# Nanobody design review: ribosomal protein eS24

A lone arginine stands out at this site, on a helix beside a run of strands and loops. The target is the small ribosomal subunit protein eS24 from a Desulfurococcaceae archaeon, and the binder is a nanobody. All structures and outcomes here come from comparing computed models, and none is measured.

Target sequence: MVSQAPLKTASIEEGVVVNVLKEKYNKVINRTELFGEVIHLGKATPRRSSLKEVLARLYGKSPEYVVIKYIRSEYGSHRSVFRANIYEDLQRLKFFEPDYLIKRG

Starting nanobody: QVQLVESGGGLVQPGGSLRLSCAASGFNFSSLMMNWYRQVPGQGLEWVTSILPSGNKGYADSVKGRFTVSRDNPKSTVSLQMNSLKPEDTGVYYCMAIVVYGSFVGHWGQGTQVTVSS

Predicted starting complex, target first:
Amino acid sequence: MVSQAPLKTASIEEGVVVNVLKEKYNKVINRTELFGEVIHLGKATPRRSSLKEVLARLYGKSPEYVVIKYIRSEYGSHRSVFRANIYEDLQRLKFFEPDYLIKRG
Amino acid sequence: QVQLVESGGGLVQPGGSLRLSCAASGFNFSSLMMNWYRQVPGQGLEWVTSILPSGNKGYADSVKGRFTVSRDNPKSTVSLQMNSLKPEDTGVYYCMAIVVYGSFVGHWGQGTQVTVSS
């Protein structure tokens, strides 16, 4: 395993690649906390739902266990950064995440 | 087995040029998104450029206008022409291949060293 490579990589669609760069398991809350980037060629910042589905599949979860905290464009139109949380159970998700993020999908 | 082999790295003076090549085997190359990343000393891994199967390209702002990516599907190669090189371009350059849409596996080469110094 190359230590400088992303922890996980997936293609959402043509020209859009998701790289998970940092991952931390929070034992107190039982959630995995992610930081990553999306490289998107000729495409707008990806939809939250598309990123949610890809992260869910990468971590063996259904999308309802994933909360996208933010997606933010950096430096030009080709790269965005994101933070996301993946929960082990929905009770903790609903307790710790603000309602507006849960309802956004 | 899928393999990516980078070549063309070396030592060059500021303002010089290098051409990197990445040879792919074990793939249907024409269906791959091909990517260049670099590991700059003291910094994390940085995206440099990508080229789609269609030939559509993207560049990081730091290299735009100086670097050109191209692919040769019959030869299963992607190339990176680097002009007007600066000391901050020093690093290990990696080729990465991923199948467009639905792929969950990126394949990485071993890297080639580029050093820009007098």

Numbering runs sequentially along each chain, with no antibody scheme. Edits are always in the binder. The starting design, which the model cannot place reliably on the target, is the first working design.

Round 1. Given S50->V in CDR2, the model expects diminished binding. The edit trades a hydroxyl for a branched hydrophobic group, but neither version has a dependable pose, so contacts cannot explain the drop. S50 stays.

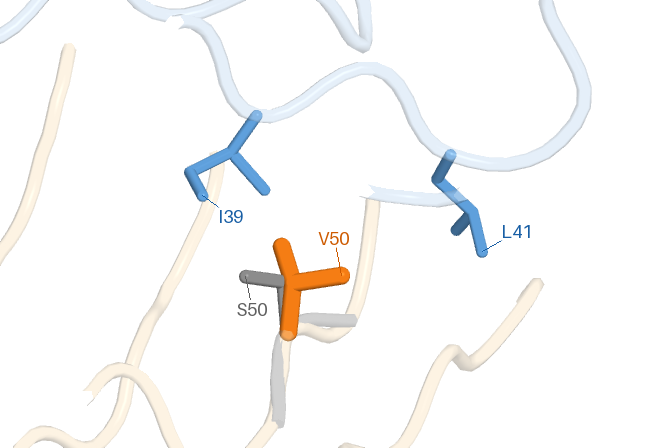
S50->V near target I39 and L41, with the old side chain gray, the new one orange and target residues blue. Only one of the repeated predictions is pictured each time, with dashes for its possible hydrogen bonds; the text follows the consensus of the predictions, so the two can differ.

Round 2. If G102->F were made in CDR3, binding would probably be greatly improved. A clear pose emerges: F102 rests against the helix arginine, target R57, and its backbone hydrogen-bonds to that of target S11. The ring plausibly anchors the loop by covering the arginine's long side chain, and losing glycine may also stiffen the loop. This becomes the working design.

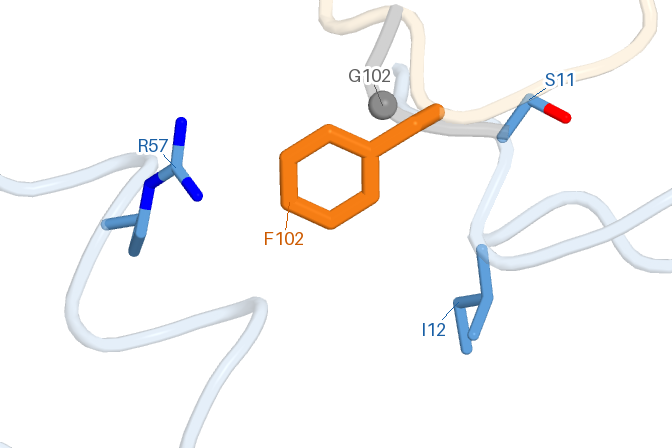
G102->F with target S11, I12 and R57.

Round 3. F104->D in CDR3 weakens predicted binding. F104 lies against target A10, R57 and L58, whereas D104 forms a salt bridge with R57, keeps L58 and loses A10. The charge pair apparently does not repay the lost nonpolar cover in this setting, and the edit is dropped.

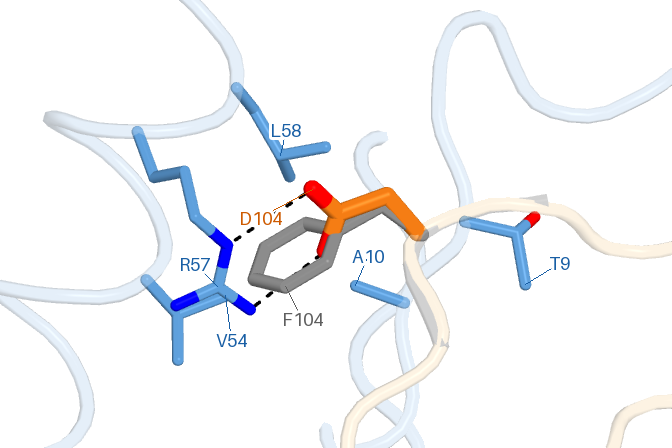
F104->D with target A10, R57 and L58.

Round 4. Under G58->E in CDR2, the modelled interaction is strongly disfavoured. G58 only grazes target L41 and H78, and with glutamate the pose becomes uncertain. A negative charge may be poorly accommodated beside the leucine. G58 stays.

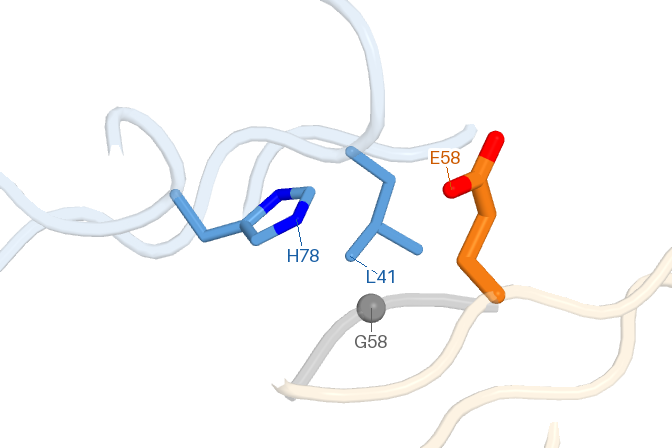
G58->E with target L41 and H78.

Round 5. Once G58->S in CDR2 and V100->S in CDR3 are made, the binder is predicted to grip far more loosely. No reliable pose remains. V100 has more to lose, since its backbone bonds to target S11 and E14 and it also nestles against E14. Serine may support that arrangement poorly, but the edits are not separated, and both are dropped.

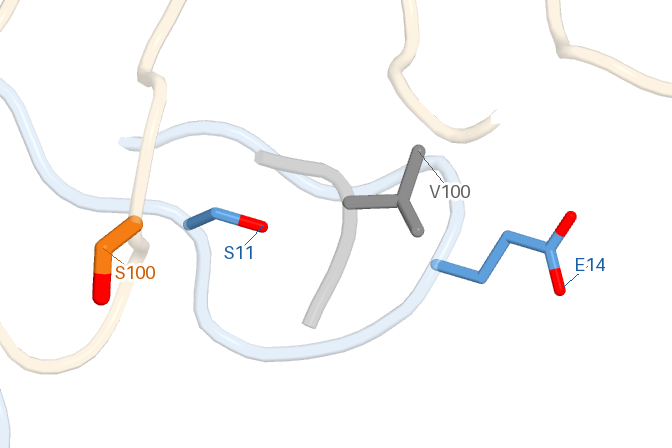
V100->S laid onto the earlier design's pose, with target S11 and E14.

Round 6. What Y59->R in CDR2, with I98->T and S103->T in CDR3, does to predicted binding is weaken it sharply. In the working design, Y59 skims target H78, I98 leans on target A10 and S11, and S103 pairs backbones with S11. The variant has no settled pose. Making I98 smaller and more polar could undermine the strand contact, though any of the edits may be responsible. None is kept.

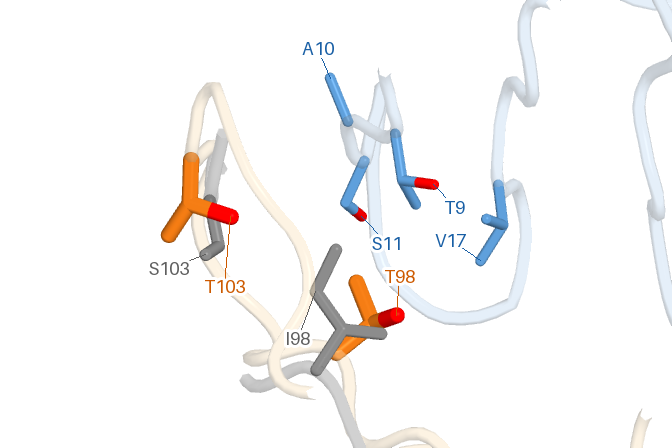
I98->T and S103->T with target A10, S11 and V17.

Round 7. Given G106->D in CDR3, the model expects much poorer binding. G106 has no consistent target contact, yet aspartate leaves the binder without a clear pose. Lost contacts do not explain this; the loop may need glycine's small size or backbone freedom. G106 stays.

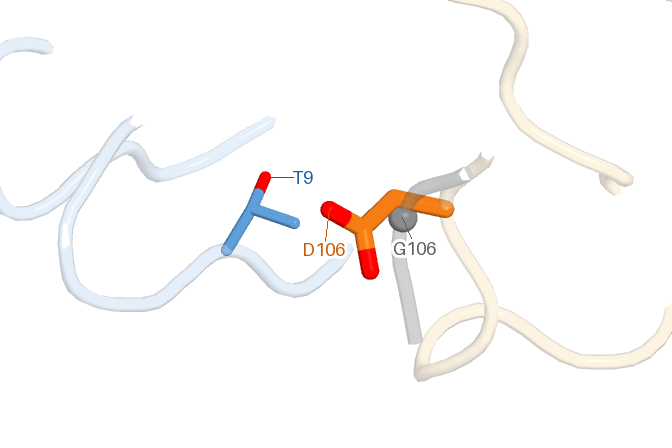
G106->D near target T9.

Round 8. With G58->Y in CDR2, plus F102->L and F104->D in CDR3, binding would probably be about the same. Y58 settles against target L41 and H78, while binder S50 and L52 lose L41 and L52 also loses target G15. L102 and D104 leave target R57 and only brush the strand around S11. The tyrosine may offset these losses, and it shows that position 58 can take bulk. The working design is unchanged.

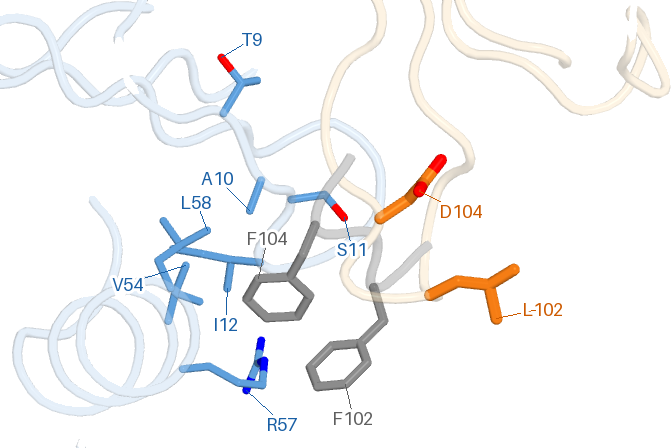
F102->L and F104->D with target A10, S11 and R57.

Round 9. L52->W in CDR2, with Y101->H and V105->P in CDR3, greatly weakens predicted binding. L52 fits against target E14, G15 and L41, while Y101 and V105 just reach target S11 and T9, respectively. The variant cannot be placed reliably. Tryptophan could crowd the target loop, or proline could distort the CDR3 backbone. All are dropped.

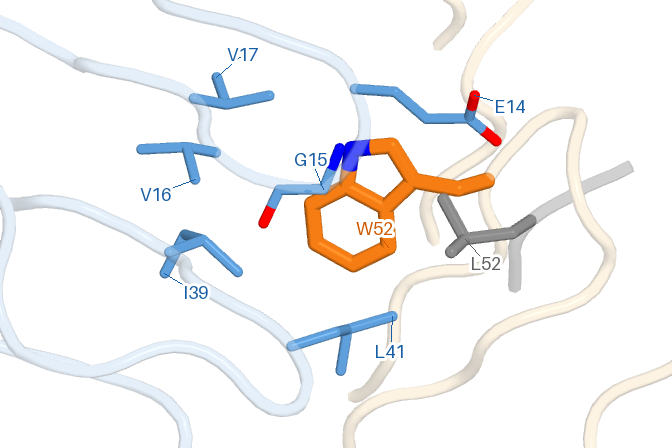
L52->W with target E14, G15 and L41.

Round 10. Under Y59->F in CDR2, the modelled interaction is disfavoured. Either ring makes only glancing contact with target H78, but binder L52 loses its hold on target E14. The hydroxyl may help position CDR2 indirectly, although the contacts do not show how. Y59 stays.

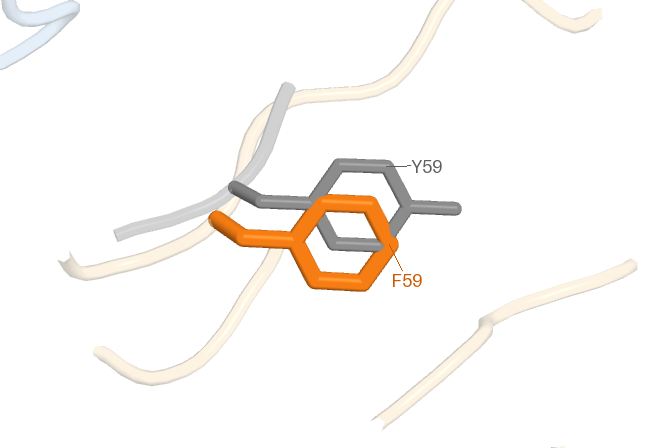
Y59->F, with no target residue close enough to be drawn.

Round 11. Once N28->T and M33->Q in CDR1 and V99->A in CDR3 are made, the binder is expected to grip more tightly. M33 lies against target G15, V17 and L41; Q33 instead hydrogen-bonds to the G15 backbone, which suits an amide facing an exposed loop. V99 scarcely meets target S11, whereas the A99 backbone bonds to it. Position 28 has no lasting contact either way. The new bonds plausibly explain the gain, with credit unresolved, and all three edits enter the working design.

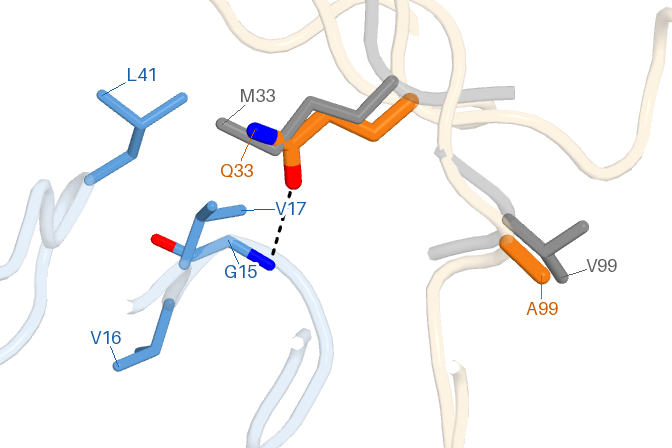
M33->Q and V99->A with target G15, V17 and L41.

Round 12. What S50->A in CDR2 and F104->A in CDR3 do to predicted binding is strengthen it. A50 eases away from target L41. A104 gives up the ring's contacts with target A10, R57 and L58 and pairs backbones with target S11. Binder M96, I98 and F102 gain packing on target T9, V17 and I12, respectively. In exchange, binder L52 loses L41, A99 its S11 bond and Y101 its contact with target E13. Removing the ring may let CDR3 seat better along the strand, though neither edit is tested alone. Both are carried forward.

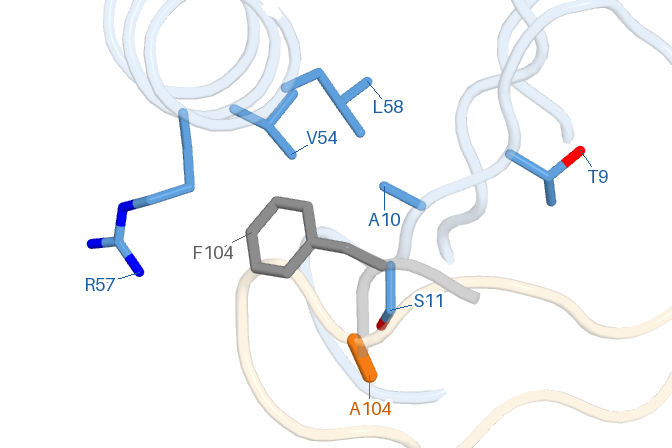
F104->A with target A10, S11, R57 and L58.

Round 13. Given Q33->E in CDR1 and G106->S in CDR3, the model expects greatly diminished binding. E33 keeps the bond to target G15 but brings negative charge near target E14. G106 by now pairs backbones with target T9, whereas S106 merely presses against it. Binder M96 and I98 lose T9 and V17, and S103 loses its bond to target R57, despite gains at binder L52 and F102. A need for glycine would fit round 7, but the charge may also matter. Neither edit is kept.

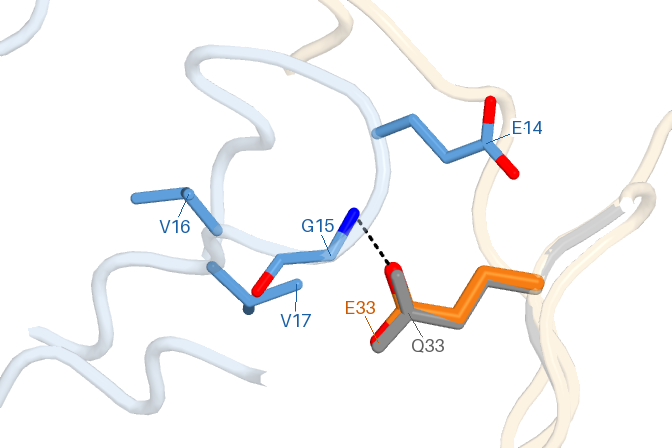
Q33->E with target E14, G15 and V17.

Round 14. If V100->S and A104->Y were made in CDR3, binding would probably be badly compromised. S100 keeps its backbone bond to target E14 but loses the packing there and the bond to target S11. Y104 covers target A10, R57 and L58 at the cost of its own S11 pairing. Binder L52 and A99 regain contacts, while Q33, M96 and I98 lose some. Much of round 12's rearrangement is reversed, suggesting that a ring here shifts the loop, though V100->S also features in an earlier loss. Both are dropped.

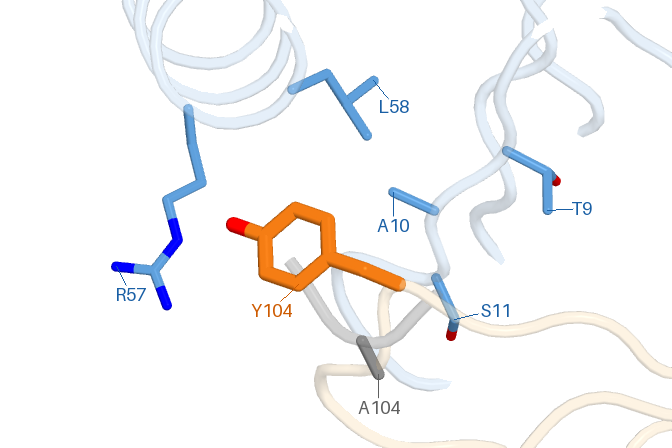
A104->Y with target A10, S11, R57 and L58.

Round 15. F102->R, S103->I and A104->L in CDR3 sharply weaken predicted binding. F102 sits among target I12, E53, V54 and R57; R102 leaves that patch and bonds to the target S11 backbone. I103 trades serine's hydrogen bonds to S11 and R57 for packing on target A10, V54, R57 and L58. L104 loses its S11 pairing, and binder V100 and G106 also lose strand bonds. The loop appears to slip, and new packing elsewhere does not compensate. None is kept.

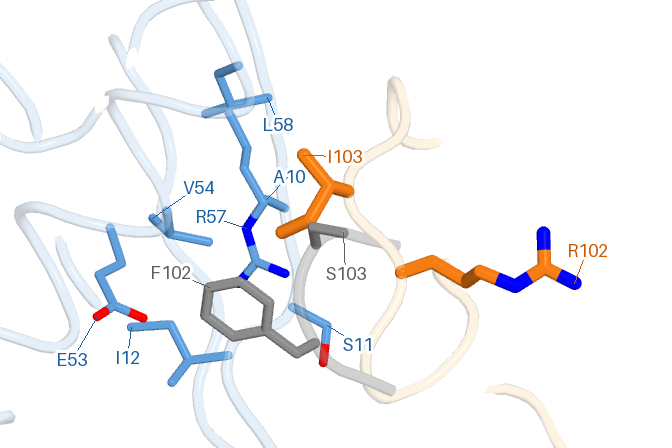
F102->R and S103->I with target I12, V54, R57 and L58.

Round 16. Under G58->N in CDR2 and F102->L in CDR3, the modelled interaction is essentially unaffected. N58 makes fuller contact with target L41. L102 retains target I12 and V54 but not E53 or R57, and binder S103 loses its R57 bond. Leucine seems to cover the nonpolar core of the patch, perhaps with N58 making up the difference. The working design stands.

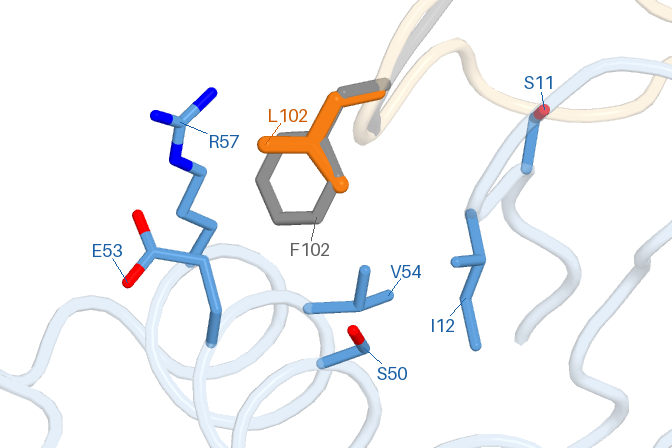
F102->L with target I12, E53, V54 and R57.

The best design overall comes from round 12 and carries N28->T, M33->Q, S50->A, V99->A, G102->F and F104->A. It has a confidently modelled interface and is predicted to bind far better than the start.

Final nanobody: QVQLVESGGGLVQPGGSLRLSCAASGFTFSSLQMNWYRQVPGQGLEWVTAILPSGNKGYADSVKGRFTVSRDNPKSTVSLQMNSLKPEDTGVYYCMAIAVYFSAVGHWGQGTQVTVSS

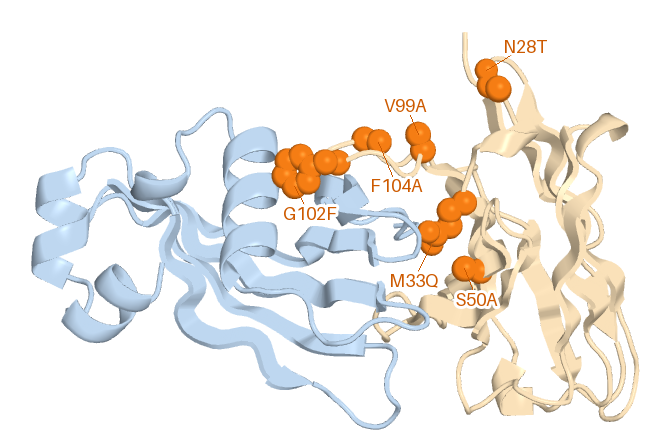
The final complex, with the target pale blue, the binder pale orange and side chains that differ from the start as orange spheres.

The predictions favour a CDR3 that follows the target from T9 to E14, hydrogen-bonding through the backbones of V100, S103, A104 and G106. Alongside, they favour a hydrophobic side chain at binder 102 against target I12, V54 and R57. Phenylalanine gives the only gain traced to a single edit, and leucine is tolerated in combination. The preferred loop is small at 103 and 104, has glycine at 106, and is nonpolar at 98 and 100, though much of this evidence comes from grouped edits.

Outside CDR3, the favoured binder offers a neutral amide at 33 to target G15, with L52, P53 and S54 around target E14. Unedited framework residues complete the interface: W47 meets target I39, L41 and H78, Y37 bonds to target N19, and W108 covers target A5, P6 and T9.

The models argue against acidic residues at binder 58 and 106, and against removing the Y59 hydroxyl. Less directly, they discourage acid at 33, serine at 100, arginine at 102 and bulk at 104. Above all, they disfavour side-chain contacts gained at the expense of backbone pairing with the target strand.